# Antibody side chains at the surface of a cyanobacterial tetraphosphatase

The target was bis(5'-nucleosyl)-tetraphosphatase [asymmetrical] from Cyanophyceae.

Target sequence: MLTDAAYGVIPILPLPPAQGSHLYLLIQHQKGHWAFPKGHKDEGESDLAAAQRELREETGLTDYQLLTLPGQPGPLTLQEAYTFIDPEGNAVAKTVTYYVALLPPQFPPPELQVQPEEVAAYRWCSYPEALEQISFEESRQLLRRCQAHLEQLWKLEKT

Starting Fv, with heavy (HC) and light (LC) chains each numbered sequentially: VH: QVQLVQSGAEVKKPGSSVKVSCKASGYKIEDYLTSWVRQAPGQGLEYLGIILLKYNVVNYNEKFKGRVTITADKSTSTAYMELSSLRSEDTAVYYCARDNFRPKDPEDQGQVWGQGTMVTVSS VL: DVVMTQSPLSLPVTLGQPASISCRSSQSLVDIFGITWFYWFQQRPGQSPRRLIYEGSNRDSGVPDRFSGSGSGTDFTLKISRVEAEDVGVYYCMQMLHDPATFGQGTKLEIK

The two are predicted to dock like this:
């Protein structure tokens, strides 16, 4: 079993007045599938540096804050894991670690500067739309866990 | 130059519906939030809802649940607010606004309001 | 609904003198990411509302620097350093964090 690790970011755009109204950014890879921005580390990079660099390279986004949960020493991470068969017939165990980015409430959102070699399209989606749009079930489950964290934080904010 | 022009004043009977239009010029209406707010005579401001057509976002004040419908048509660059089952307390000036929450840059025209549409509900 | 309480409701001011308007929210207006969803609006007689201040303290485009906003969490203040004749009108605070968005009752500013 070969292993592979990638790092990415779940970008979120708040849309008040309703807490819980927000948009997720999804990109379409040139291979056709829809997912959050992600990629592999360069030599000597930290996990976070890789995730932020891939977000910048694929979308041009640089102005955001990383989500941190109360009482935790660093940014929230969410991980998906799955296996696939590569073109040479090898079984590969892949993990993707995601950070969560909160964009300032600018409307319209900044136009993305997509990397055309890797990104075919992008879409800002509501939570239900993102559940429908995401191509892979493991990424859909990751999205559900992300949404649950946001909902829990919104409950704590209400006093 | 960004501008919003609303439809003219209306007089309606209780139980009927009204549909107010808000035509945008100087920008693509589908790319920006359009907010709807009303003001009863001599009273303050009350939020109705928002639409952002490009991202399929519509949000309504729950006070108006089932009575308000907000739509937009990008081909005519026009937003609409429809209020049904009208009552005398719905008598107000209805405003649309292009909403951006914060200026994009110092040159940004920012938030822009329509001139208002008086809706009078009278038996 | 979040209640926005303005004080005073009527504010007669001598031309050229300062004015101050307070607004208190029944709930915090700072989200989990530190953004303050609080705004000040001006409505001159017979006109549509105009946003003056966004996110508690930032002047909107084209707003004169005699207007300033301050405050945090639940307590906010709009100040006019020197009132001019064109400042006559009704001033509203608004929150946009909690559904539905709500406005204060308004403060009528008049030249005495």
């Amino acid at each position: 079993m070969l292993t592979d690790a990638a790092y990415g970011v779940i970008p979120i755009l708040p849309l008040p007045p309703a807490q819980g109204s927000h948009l997720y950014l999804l990109i379409q890879h040139q291979k056709g599938h829809w997912a959050f921005p992600k990629g592999h580390k360069d030599e000597g990079e930290s996990d976070l540096a890789a995730a932020q660099r891939e977000l910048r390279e694929e979308t041009g986004l640089t102005d955001y804050q990383l989500l941190t949960l109360p009482g935790q020493p660093g940014p929230l991470t969410l991980q998906e894991a799955y296996t696939f068969i590569d073109p040479e017939g090898n079984a590969v165990a892949k993990t993707v670690t995601y950070y969560v980015a909160l964009l300032p409430p600018q409307f319209p959102p900044p136009e993305l500067q997509v990397q055309p070699e890797e990104v075919a399209a992008y879409r800002w989606c509501s939570y239900p739309e993102a559940l429908e749009q995401i191509s892979f079930e493991e990424s859909r489950q990751l999205l559900r866990r992300c949404q649950a964290h946001l909902e829990q934080l919104w409950k704590l904010e209400k006093t | 130059q960004v501008q919003l022009v609303q439809s003219g004043a209306e007089v309606k009977k209780p139980g009927s519906s009204v549909k107010v239009s808000c035509k945008a010029s100087g920008y693509k209406i589908e790319d920006y939030l359009t907010s709807w707010v009303r003001q009863a005579p001599g009273q303050g401001l009350e939020y109705l809802g928002i639409i952002l057509l490009k991202y399929n976002v519509v949000n309504y004040n729950e006070k108006f649940k089932g009575r308000v419908t907000i739509t937009a048509d990008k081909s005519t660059s026009t937003a609409y607010m429809e209020l049904s089952s009208l009552r005398s307390e719905d008598t107000a000036v209805y405003y649309c606004a292009r909403d951006n929450f914060r200026p994009k840059d110092p040159e940004d025209q920012g938030q822009v309001w329509g001139q208002g549409t008086m809706v009078t509900v009278s038996s | 609904d979040v209640v926005m309480t303005q004080s005073p409701l009527s504010l007669p001011v001598t031309l050229g003198q300062p004015a101050s308007i307070s607004c208190r929210s029944s709930q915090s207006l700072v989200d989990i990411f530190g953004i303050t969803w609080f705004y000040w609006f001006q409505q001159r007689p017979g006109q549509s509302p105009r946003r003056l201040i966004y996110e508690g303290s930032n002047r909107d485009s084209g707003v004169p620097d005699r207007f300033s906003g301050s405050g945090s969490g639940t307590d906010f203040t709009l100040k006019i350093s020197r009132v001019e004749a064109e400042d006559v009108g009704v001033y509203y605070c608004m929150q946009m964090l909690h559904d539905p968005a709500t406005f204060g009752q308004g403060t009528k500013l008049e030249i005495k």

Nothing here was measured; every structure and outcome was computed.

## The first heavy-chain loop

Trial 1 made HC L33F in CDR-H1, where leucine lay against target L15 and F107. The mutation was evaluated for its effect on binding, and the prediction was favorable. In a shifted pose, phenylalanine kept both partners and added target P16, probably because its broad ring covered more of these nonpolar loops. This variant became the reference, the best design so far and the basis for further mutations.

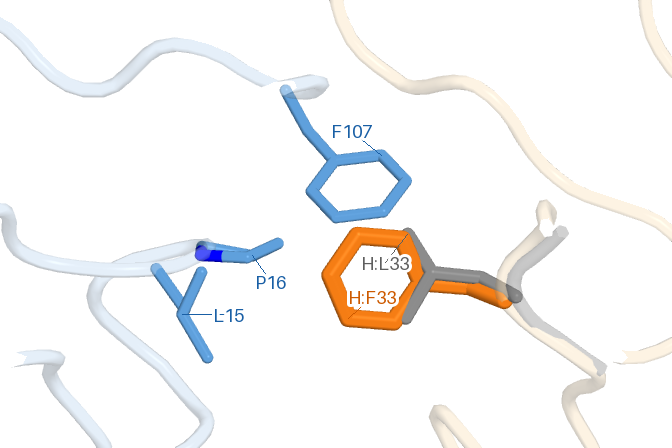
HC L33F with target L15, P16 and F107, showing the old side chain in gray, the new in orange and target residues in blue. Each close-up shows one of several predicted models, with close polar atoms joined by dashes; the discussion ignores those that don't recur across predictions.

## The light-chain loops

Trial 2 made LC L97V in CDR-L3, shortening a leucine that rested on target P17. Predicted binding showed no real change from the reference, which was kept. The pose shifted and valine only grazed target P17 and A18, suggesting that the leucine's contact was dispensable.

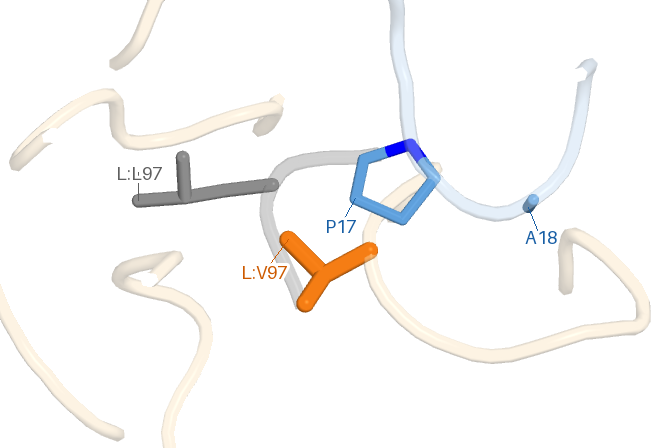
LC L97V with target P17 and A18.

Trial 3 made LC P100W in CDR-L3, where proline just brushed target A18. In silico, the variant's affinity was on par with the reference, and proline stayed. Tryptophan found no stable partner on the target, so its extra surface apparently went unused.

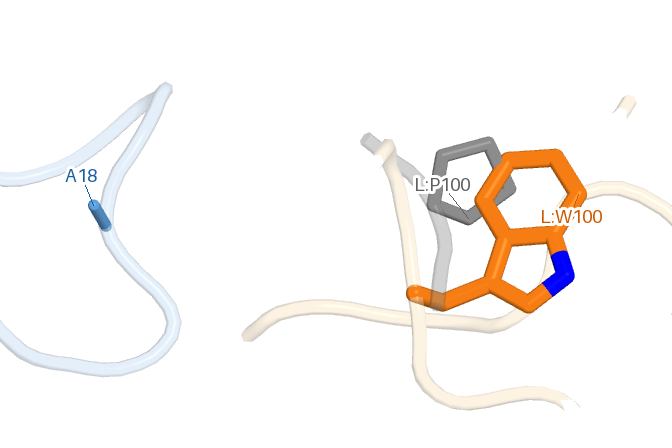
LC P100W with target A18.

Trial 4 made LC F33L in CDR-L1, where phenylalanine nestled among target Y64, Q65 and L102 through P105. The predicted effect on binding was unfavorable, and the mutation was dropped. The pose moved, and leucine reached only target P14 and L102. It probably lacked the breadth to span the two segments that the ring had bridged.

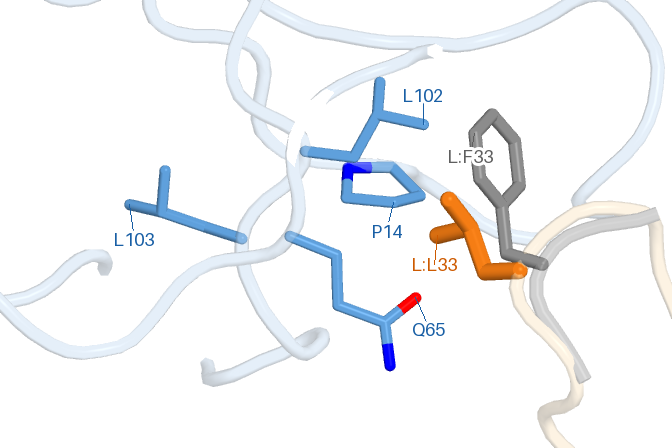
LC F33L with target P14, Q65, L102 and L103.

Trial 5 made LC L97K, replacing the leucine on target P17 with a charged residue. Modelled binding was essentially unchanged, so the reference stood. Lysine made no lasting target contact. As with valine, the result suggested that this side chain contributed little.

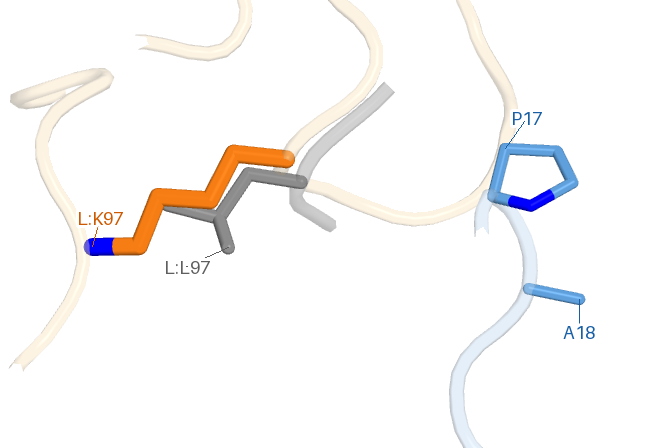
LC L97K with target P17 and A18.

## Around the target's L15–G20 loop

Trial 6 made HC L52M in CDR-H2, where leucine touched target F107. Computed affinity declined relative to the reference, and leucine was retained. Methionine still met target F107, but HC V57 lost target L15 and HC N59 lost a hydrogen bond to the target Q19 backbone. Despite new contacts with target P17 elsewhere, the longer, unbranched chain may have unsettled its neighbors.

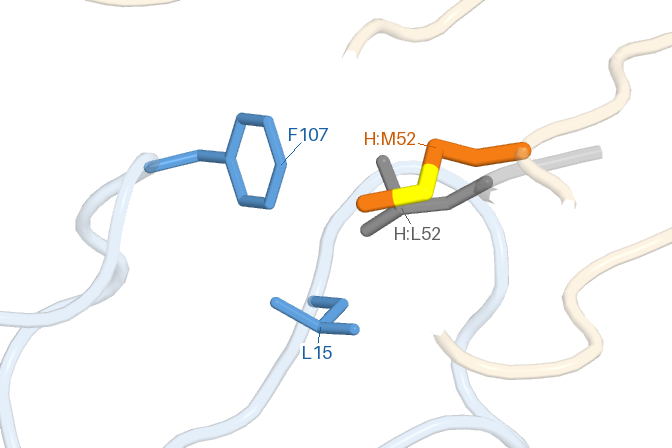
HC L52M with target L15 and F107.

Trial 7 made LC D99G in CDR-L3, removing an aspartate that touched target A18 and formed a salt bridge with target K158. The computed verdict on binding was favorable, and this variant became the reference. Glycine hydrogen-bonded to target K158 through its backbone. HC L52 gained target L15, while HC N59 gained target P17 and moved its hydrogen bond from the backbone of target Q19 to that of G20. Glycine's small size and flexibility may have let the loops settle together, outweighing the lost salt bridge.

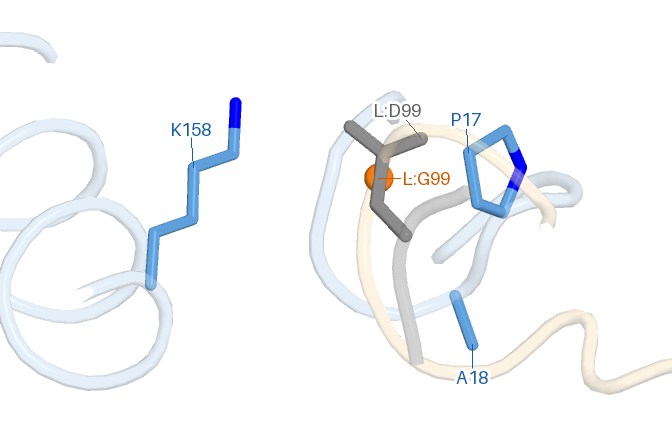
LC D99G with target P17, A18 and K158.

Trial 8 made HC L52H, at a leucine that now lay against target L15. The prediction was a regression from the reference, and the mutation was discarded. Histidine touched target F107 instead, and HC N59 lost target P17 and G20. Taken with methionine, this suggested a preference for leucine's branched, nonpolar shape.

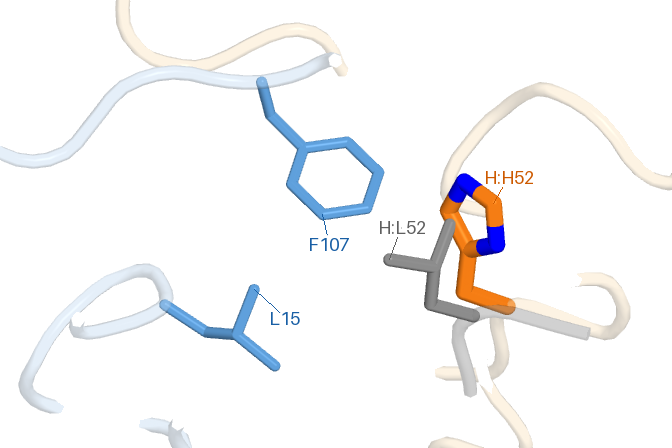
HC L52H with target L15 and F107.

Trial 9 made HC F33M, replacing the ring that now contacted target P16 and F107. In silico, affinity fell below that of the reference, so phenylalanine remained. Methionine touched target L15 and P16 but missed F107. Of the three residues tried here, only phenylalanine reached target P16 and F107 together, a plausible source of its advantage.

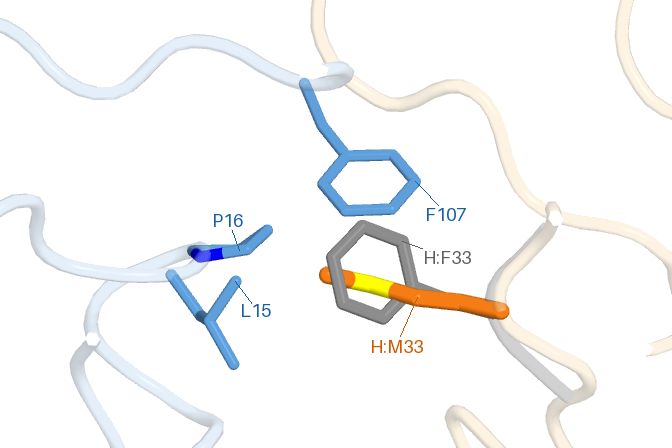
HC F33M with target L15, P16 and F107.

Trial 10 made HC N59F in CDR-H2, where asparagine touched target P17 and hydrogen-bonded to the target G20 backbone. The predicted effect on binding was unfavorable, and asparagine was kept. Phenylalanine leaned on target Q19 alone. Its ring could not replace the amide's hydrogen bond, which likely contributed to the loss.

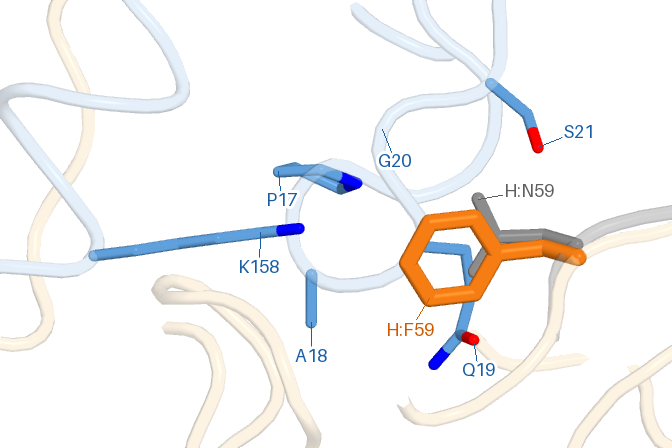
HC N59F with target P17 through S21 and K158.

Trial 11 made LC M96E in CDR-L3. Methionine lay across target P16 and P17, and its backbone hydrogen-bonded to that of target A18. Modelled binding showed a large regression, leaving the reference in place. In a shifted pose, glutamate kept the backbone bond, touched target A18 and hydrogen-bonded to target Q19, but left both prolines. New polar contacts apparently could not compensate for putting a charge at a nonpolar patch.

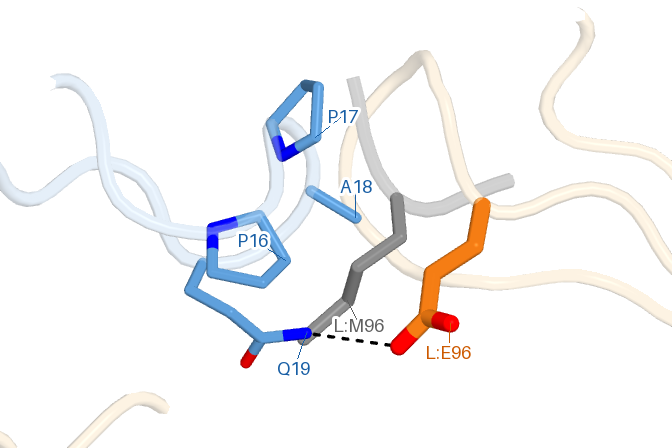
LC M96E with target P16, P17, A18 and Q19.

## Around the target's L102–P109 segment

Trial 12 repeated LC F33L, now alongside LC G99, with the ring still contacting target Y64, Q65 and L102 through P105. Computed affinity dropped far below that of the reference, and the mutation was again set aside. The pose shifted, and leucine held only target Q65 and L102. On both backgrounds, the smaller side chain seemed unable to cover this patch.

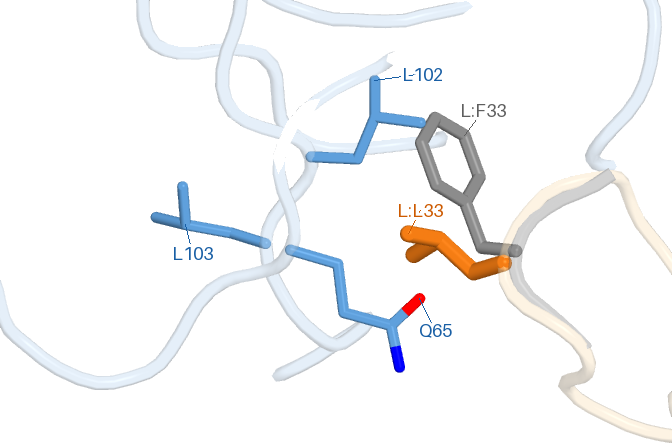
LC F33L with target Q65, L102 and L103.

Trial 13 made HC Y55T in CDR-H2, where tyrosine sat against target L23, P109 and W124. The prediction for binding was strongly unfavorable, and tyrosine stayed. Threonine retained only target L23. It was probably too short to reach the proline and tryptophan, both good partners for an aromatic ring.

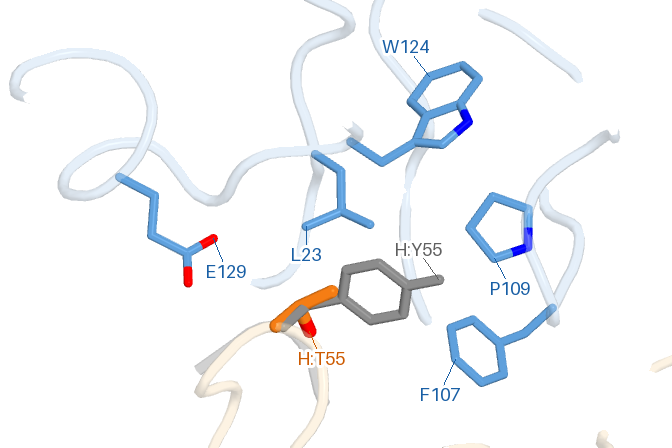
HC Y55T with target L23, F107, P109, W124 and E129.

Trial 14 made LC W37Y in CDR-L1, where tryptophan touched target P16, A18 and P105. Predicted binding regressed from the reference, which was retained. Tyrosine kept only target A18, and HC R102 lost its hydrogen bond to the target P105 backbone. The larger indole was likely needed to reach prolines on two separate loops.

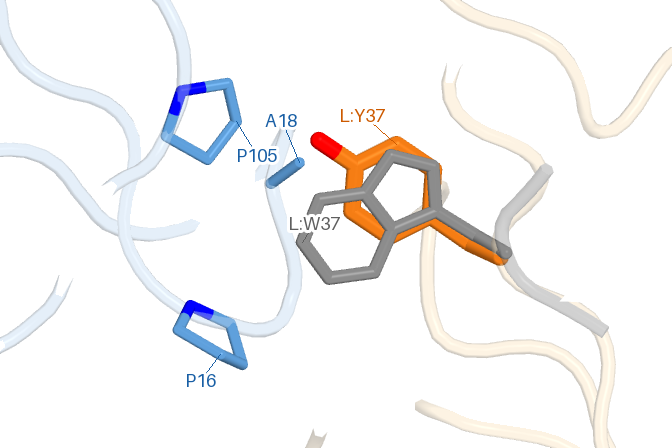
LC W37Y with target P16, A18 and P105.

## The whole interface

The best design carried HC L33F and LC D99G, and was predicted to bind far better than the start, with a confidently modelled interface.

Final sequence: VH: QVQLVQSGAEVKKPGSSVKVSCKASGYKIEDYFTSWVRQAPGQGLEYLGIILLKYNVVNYNEKFKGRVTITADKSTSTAYMELSSLRSEDTAVYYCARDNFRPKDPEDQGQVWGQGTMVTVSS VL: DVVMTQSPLSLPVTLGQPASISCRSSQSLVDIFGITWFYWFQQRPGQSPRRLIYEGSNRDSGVPDRFSGSGSGTDFTLKISRVEAEDVGVYYCMQMLHGPATFGQGTKLEIK

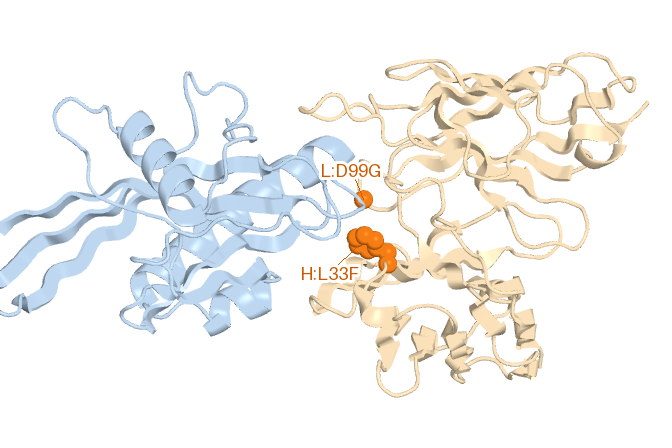
The final complex, with the target in pale blue, the binder in pale orange and the mutations HC L33F and LC D99G marked as orange spheres.

The predictions favored broad aromatic side chains against this proline-rich surface: HC F33 on target P16 and F107, HC Y55 on target L23, P109 and W124, LC F33 across target Y64, Q65 and L102 through P105, and LC W37 between target P16 and P105. Along the target's L15–G20 loop, they favored a branched nonpolar leucine at HC 52, a hydrogen-bonding asparagine at HC 59 and a nonpolar methionine at LC 96. Glycine was preferred at LC 99 even at the cost of a salt bridge, while LC 97 and LC 100 tolerated the substitutions tried without benefit.

The changes to avoid, by the same predictions, were above all removing the ring at LC 33 or HC 55 and placing a negative charge at LC 96. Shrinking HC F33 or LC W37, replacing HC L52 with methionine or histidine, and trading the HC N59 amide for a nonpolar ring were also disfavored.